Mutating a nanobody against an HCP-like protein from Rhizophagus irregularis

Target (possibly one domain of the protein): MYTADLGHNKAQYNLALMYKDGEGVEKDYNKTFEFSKRSAEGKYYRGVLQLGICYYEGIGTSVNKQKGYELIQEAKILEKRRTK

Starting nanobody: QVQLQESGGGLVQAGGSLRLSCTTSGLVSGIIFLSWFRQAPGEEREFVGAIFKERGTTDYADSVKGRFTISRDNAKNTFYLQMNSLKTEDTAVYYCAALAYVRDSPEDLAEYWGQGTQVTVSS

Here is the predicted structure of the unmutated complex.
Amino acid sequence: MYTADLGHNKAQYNLALMYKDGEGVEKDYNKTFEFSKRSAEGKYYRGVLQLGICYYEGIGTSVNKQKGYELIQEAKILEKRRTK
Amino acid sequence: QVQLQESGGGLVQAGGSLRLSCTTSGLVSGIIFLSWFRQAPGEEREFVGAIFKERGTTDYADSVKGRFTISRDNAKNTFYLQMNSLKTEDTAVYYCAALAYVRDSPEDLAEYWGQGTQVTVSS
């Protein structure tokens, strides 16, 4: 159960990218948003960043610039904590 | 390493226009978004606007909406800030900044800043 929590969140982020770019699947911004959100809930910094971008650009969701900004700042903080 | 250089600043009369450039060099493909900020003497640095790579979506501070436009020329690795209907309160040093993945360490994020260009709007 506890195994691969970080790996799970990275896999969800990678799925988000696959649907964003159409890599091996048909491009689907709704799935991009869904998997970015799941990855961000696990606090993987790239997932948090990608979710922030989704809110800024309206990728699979309505535009919400304030939420996008907050998530991007959180991602920067999380990334710095990862390298320590 | 990404380097940012602003240009195009100067003295302009109120109501005039000016276009700033931010030329990027190094690993430009890793840029996620580019932002413009400004700082007047004795003031905190203020967000002006941003442009995102994936869809080219722009975002602007309320104080500049409808007057400023951000654009990109990929062939020249250059981002622009077109400033119209300038006001004396737009006087500041303008900075471009980018959030990007590091070329040789793609798990790392870095925030890159230019050195700034002065814009002075006279009445």

The site is mostly helical. The nanobody's CDR2 sits against target Lys20, Tyr29, Tyr56 and Glu57, CDR1 touches Ile53 and Ile72, and CDR3 reaches Tyr45, Arg46, Lys76 and Glu79. Numbering is sequential along each chain, not Kabat or IMGT. Mutated residues are always the nanobody's, and their contact partners are the target's. Nothing here is measured: all structures and effects are computed predictions.

The first variant makes V102N and S105L in CDR3, where neither original residue steadily touches the target. Following these mutations, predicted binding is enhanced, making this the current lead. Neither new residue makes steady contact, though binder Ile32 picks up Leu49, so the effect may be indirect.

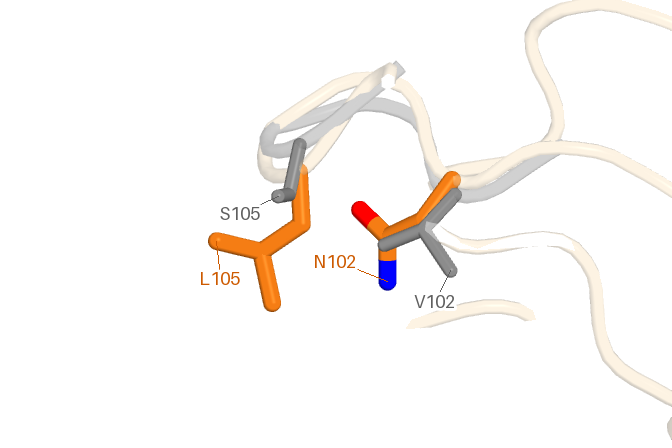
V102N and S105L, with old side chains gray, new ones orange and target residues blue wherever close enough to draw (none here). Each close-up shows one of several predicted models, with close polar atoms joined by dashes; the text counts only contacts that most of the models share.

Next come F52L and E54R in CDR2. Phe52 packs against Tyr56, Glu57 and Ile72, while Glu54 forms a salt bridge with Lys20 and a hydrogen bond with Tyr29. With this pair, modelled binding weakens sharply. No reliable pose emerges; losing the ring or placing a positive charge beside Lys20 could be responsible.

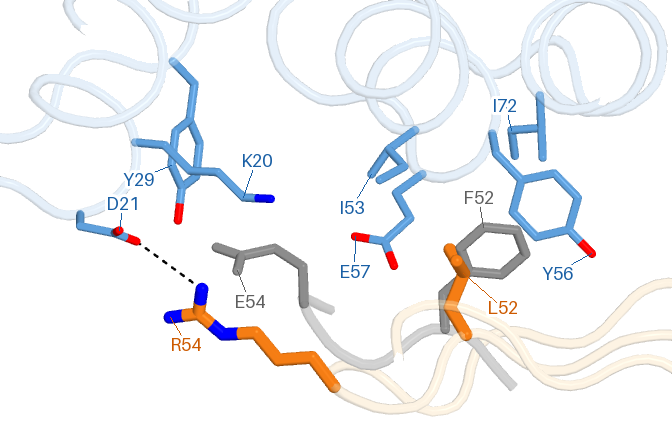
F52L and E54R with target Lys20, Tyr29, Tyr56, Glu57 and Ile72.

L99F and L109Q change two CDR3 leucines, the first resting on Lys76, the second on Leu49 and Glu79. With these applied, binding is predicted to be enhanced, and both are kept. Phe99 spans Leu49 and Lys76, while Gln109 only grazes Glu79. The larger ring may fill that surface better.

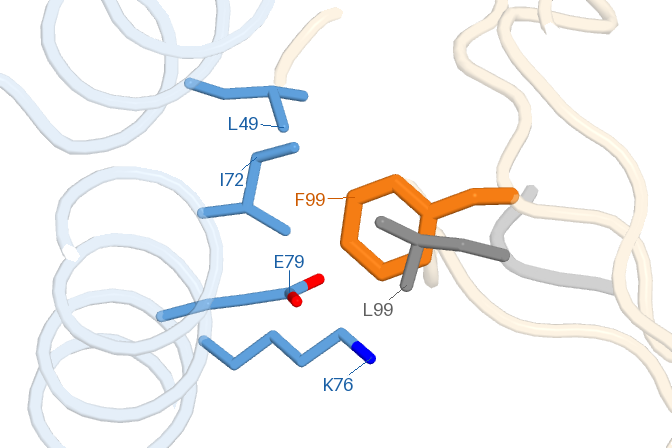
L99F with target Leu49, Ile72, Lys76 and Glu79.

I32M and R55L alter CDR1's contact with Ile53 and an arginine that lies against Tyr29, Glu57 and Ile59 and hydrogen-bonds to the Gly58 backbone. Following these mutations, predicted binding is greatly reduced. The model cannot settle on a pose. Leucine lacks arginine's reach and hydrogen-bond donors, though Met32 may also contribute.

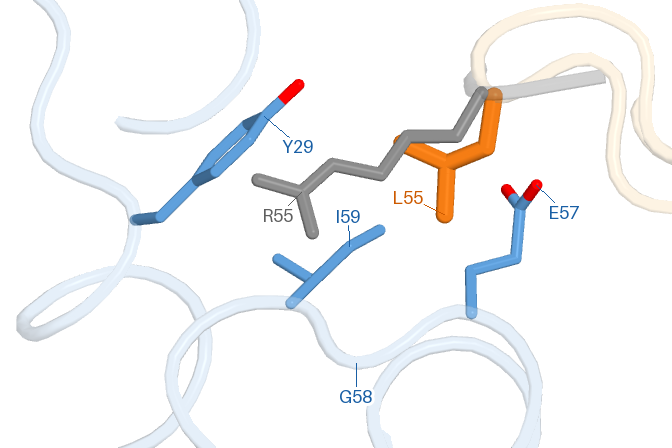
R55L overlaid on the earlier pose, with target Tyr29, Glu57, Gly58 and Ile59.

F52M and E54L revisit Phe52, now also touching Ile53, and Glu54, now paired with both Lys20 and Lys27. With these, computed binding weakens drastically. Again there is no dependable pose. Leucine cannot form those salt bridges, and methionine lacks the flat ring.

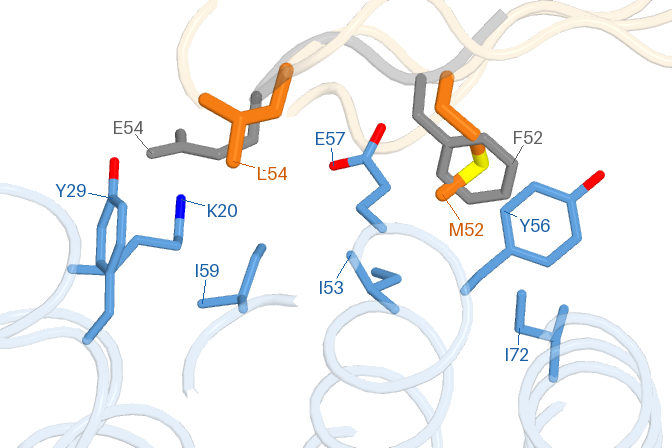
F52M and E54L with target Lys20, Tyr29, Tyr56 and Ile72.

F33M and P106Q replace a CDR1 ring lying on Ile72 and a CDR3 proline making backbone hydrogen bonds with Tyr45 and Arg46. With them applied, binding is presumably reduced. Met33 has no steady partner and Gln106 only brushes Arg82, so either loss could explain it.

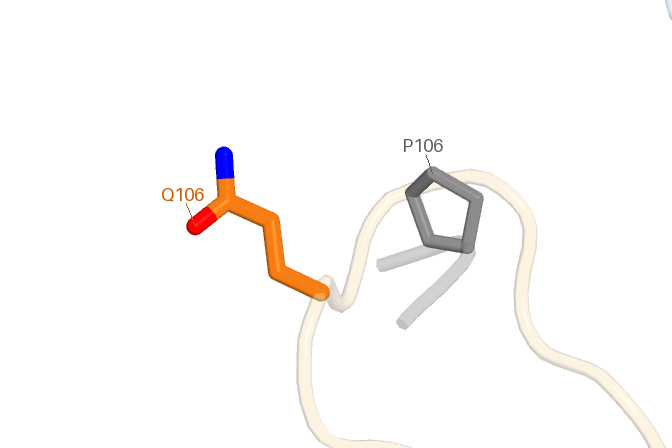
P106Q, with the old binder overlaid on the new pose and no target residue in range.

D59N and F99L change the CDR2 aspartate that hydrogen-bonds to Tyr56 and the ring spanning Leu49 and Lys76. Following these mutations, modelled binding is much reduced. Asn59 hardly reaches Tyr56, Leu99 keeps only Leu49, and binder Phe33 leaves Ile72. Both the weaker acceptor and the smaller side chain are suspects.

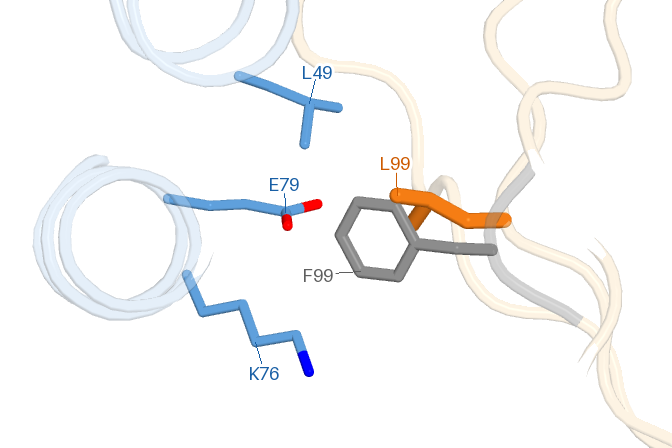
F99L with target Leu49, Lys76 and Glu79.

F52Y and G56T add a hydroxyl to the ring beside Ile53, Tyr56 and Ile72, and a side chain to a glycine whose backbone bonds to Glu57. With these, predicted binding weakens severely. No convincing pose is found. The hydroxyl may crowd a largely hydrophobic patch, or branched threonine may strain the loop.

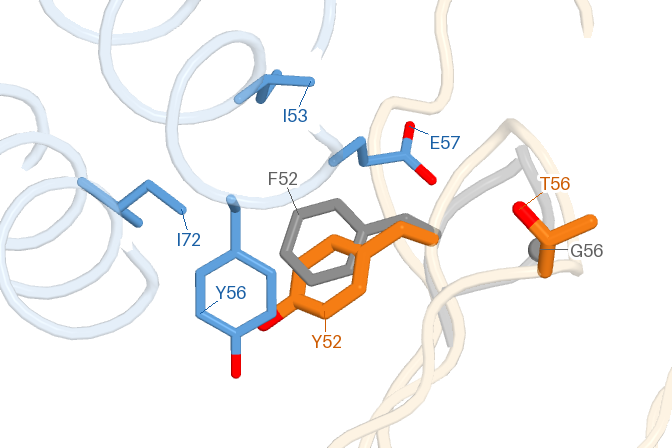
F52Y and G56T overlaid on the earlier pose, with target Ile53, Tyr56, Glu57 and Ile72.

T58E and P106E change residues that bond through the backbone, Thr58 with Lys65 and Pro106 with Tyr45 and Arg46. With both applied, binding is expected to be enhanced, giving a new lead. Glu58 keeps the same bond, while Glu106 gains a salt bridge with Lys10 and a hydrogen bond with Tyr44. That charge pairing is the likelier explanation.

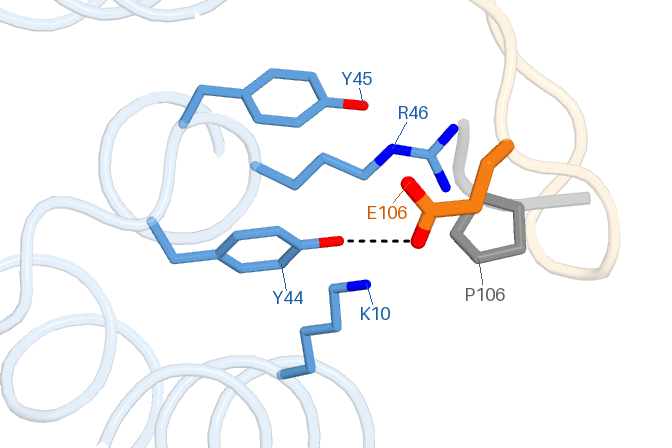
P106E with target Lys10, Tyr44, Tyr45 and Arg46.

E58P and E111R alter the backbone link to Lys65 and a CDR3 salt bridge with Lys76. Following these mutations, computed binding is heavily reduced. The pose becomes uncertain. Proline may distort the backbone, and arginine would face a like charge.

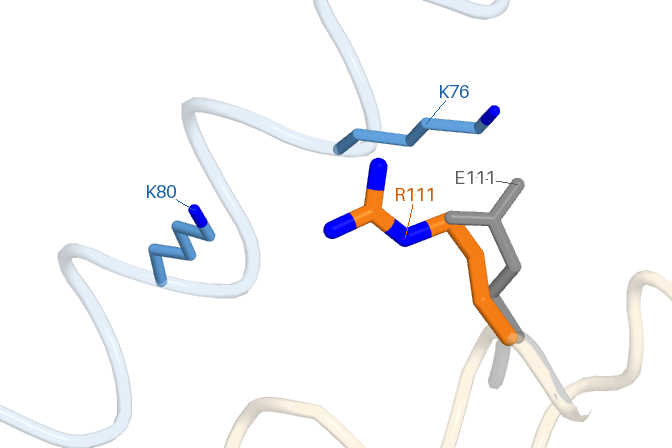
E111R overlaid on the earlier pose, with target Lys76 and Lys80.

K53W, D108G, A110R and E111D come together. Lys53 has no steady partner, Asp108 touches Thr83, Ala110's backbone bonds to Glu79, and Glu111 pairs with Lys76. With all four, predicted binding weakens greatly. Asp111 keeps the salt bridge, but Trp53 and Arg110 make no steady contact and Gly108 only skims the surface. The lost Glu79 bond is one possible cause.

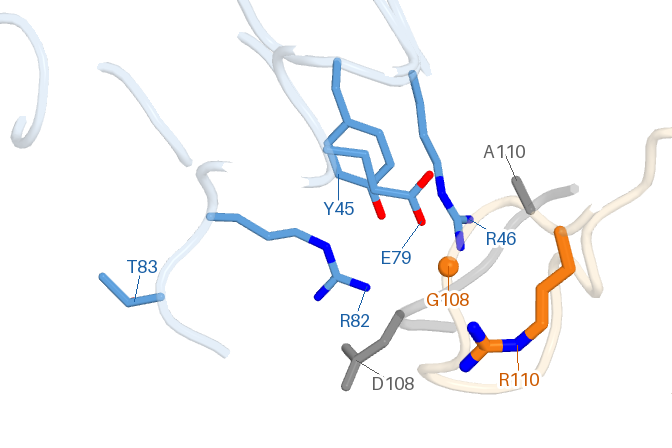
D108G and A110R with target Tyr45, Glu79, Arg82 and Thr83.

G56L and L105Q change residues whose backbones bond to Glu57 and Arg46, respectively. With them applied, binding is presumably much reduced. There is no trustworthy pose from which to read a cause.

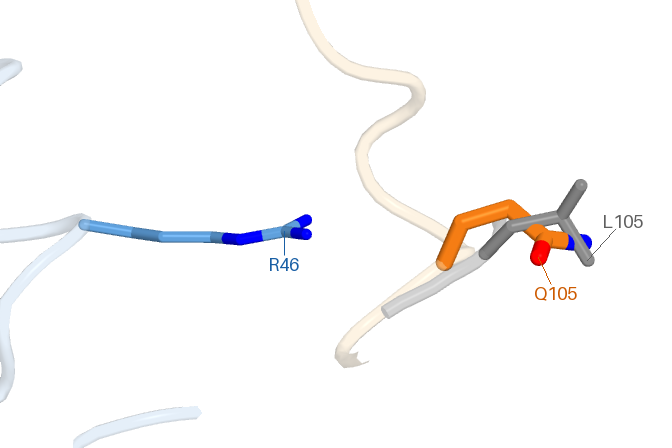
L105Q with target Arg46.

L34V and L105Q combine a CDR1 position lacking steady contact with that same Arg46-bonded leucine. Following these mutations, predicted binding is reduced. Val34 gains no partner and Gln105 keeps the bond, so contacts do not explain it. L105Q, shared with the previous variant, is the natural suspect.

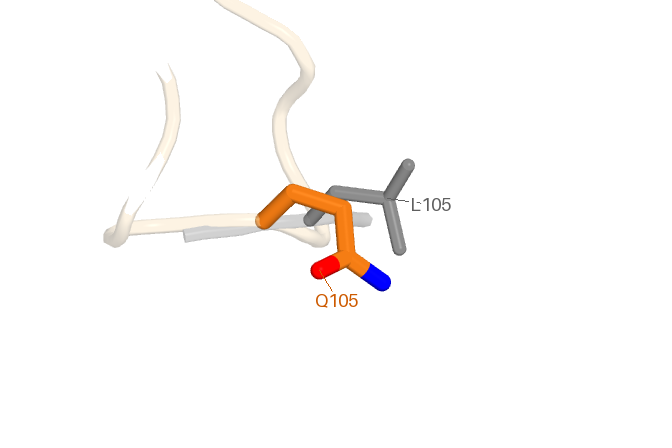
L105Q, with no target residue near enough to draw.

E106P and D108G replace the acid pairing with Lys10 and the one touching Thr83. With these, modelled binding weakens. Both new residues make only glancing contacts. Binder Glu107 takes over Lys10, apparently without making up the loss.

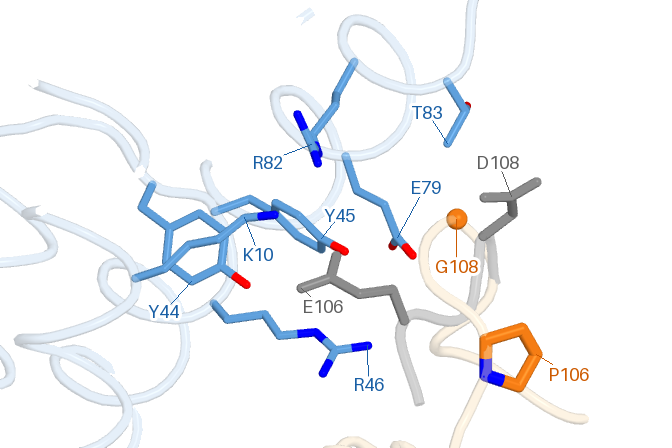
E106P and D108G with target Lys10, Tyr44, Arg46 and Thr83.

Y101T and R103G shrink two CDR3 residues. Tyr101 lies against Tyr13, Arg46 and Leu49, and Arg103 covers Leu17 and pairs with Glu23. With both applied, binding is predicted to be greatly reduced. Neither replacement holds a contact, probably because both are too short.

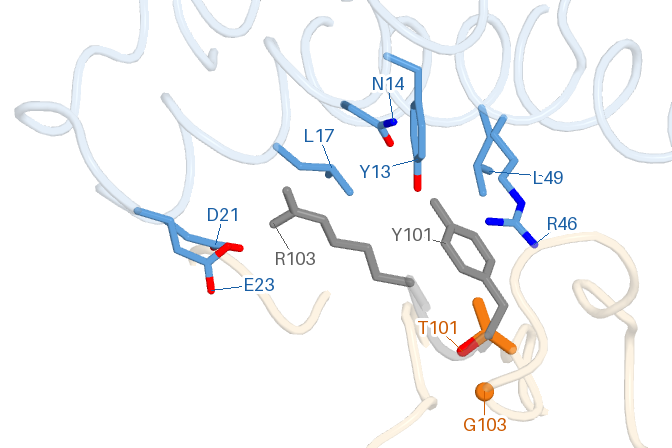
Y101T and R103G with target Tyr13, Leu17, Glu23, Arg46 and Leu49.

G56L, Y101D, D108G and Q109L alter that tyrosine, the Thr83 contact, and backbone bonds from Gly56 to Glu57 and Gln109 to Glu79. Following these mutations, predicted binding is enhanced, and all four carry forward. Asp101 forms a salt bridge with Arg46, which threonine could not. Gly108 makes backbone bonds with Tyr45 and Glu79, Leu109 packs on Tyr45, Lys76 and Glu79, and Leu56 keeps the Glu57 bond. Credit cannot be divided, but G56L and D108G, both seen in weaker variants, are evidently tolerated here.

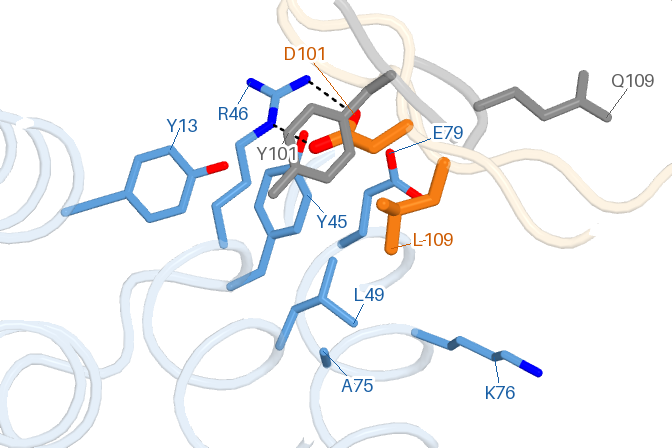
Y101D and Q109L with target Tyr13, Tyr45, Arg46, Lys76 and Glu79.

K53W and E58T change a lysine without steady contacts and the residue backbone-bonded to Lys65. With these, computed binding improves, and this becomes the current lead. Trp53 only brushes Glu57, Thr58 keeps the bond, and binder Glu111 loses Lys76, so the contacts leave the gain unexplained.

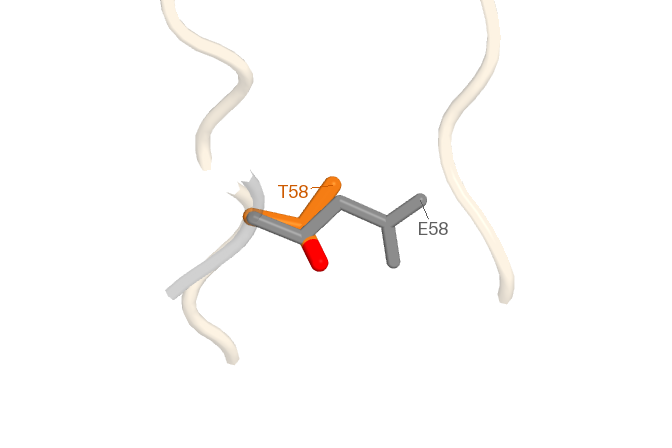
E58T, with no target residue within drawing range.

R55K and F99L alter the arginine bonded to the Gly58 backbone and the ring on Lys76. With them applied, binding is presumably far weaker. Lys55 keeps its packing but loses the Gly58 bond, Leu99 still touches Lys76, and binder Leu109 stops packing on Glu79. Either mutation could matter, though F99L has now accompanied a large drop twice.

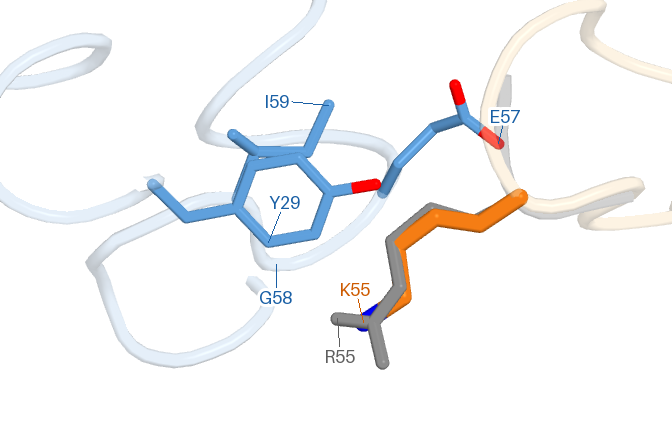
R55K with target Tyr29, Glu57, Gly58 and Ile59.

The best design is therefore the lead that emerges from K53W and E58T. It differs from the start by K53W, G56L, L99F, Y101D, V102N, S105L, P106E and D108G, with a confidently modelled interface and far better predicted binding.

Final nanobody: QVQLQESGGGLVQAGGSLRLSCTTSGLVSGIIFLSWFRQAPGEEREFVGAIFWERLTTDYADSVKGRFTISRDNAKNTFYLQMNSLKTEDTAVYYCAAFADNRDLEEGLAEYWGQGTQVTVSS

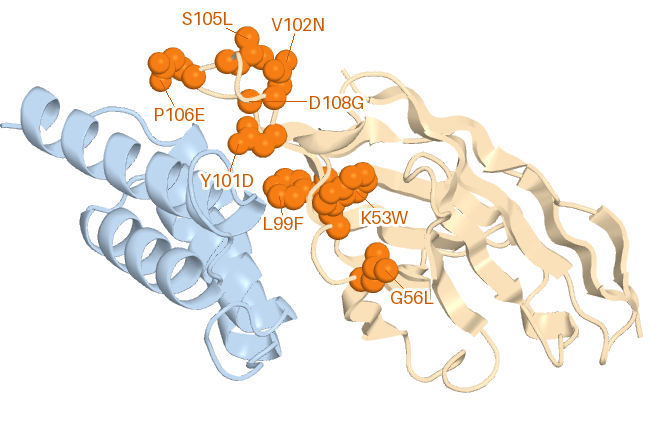
The final complex, with the target pale blue, the nanobody pale orange and changed side chains as orange spheres.

So what does this target want? Mutations always come in groups, so single-position preferences are inferences. In CDR2, the predictions favor Phe52 against target Tyr56 and Ile72, an acid at 54 for Lys20 and Lys27, Arg55 reaching the Gly58 backbone, and Asp59 bonding to Tyr56. In CDR3, they favor Phe99 on Lys76, acids at 101 and 106 facing Arg46 and Lys10, a long Arg103 over Leu17, and leucine at 105. Gly108 with Leu109 appears to suit Tyr45 and Glu79.

They disfavor replacing Phe52 or Arg55, even conservatively, shrinking Phe99, putting glutamine at 105 or proline at 58, and pointing positive charges at the target's lysines.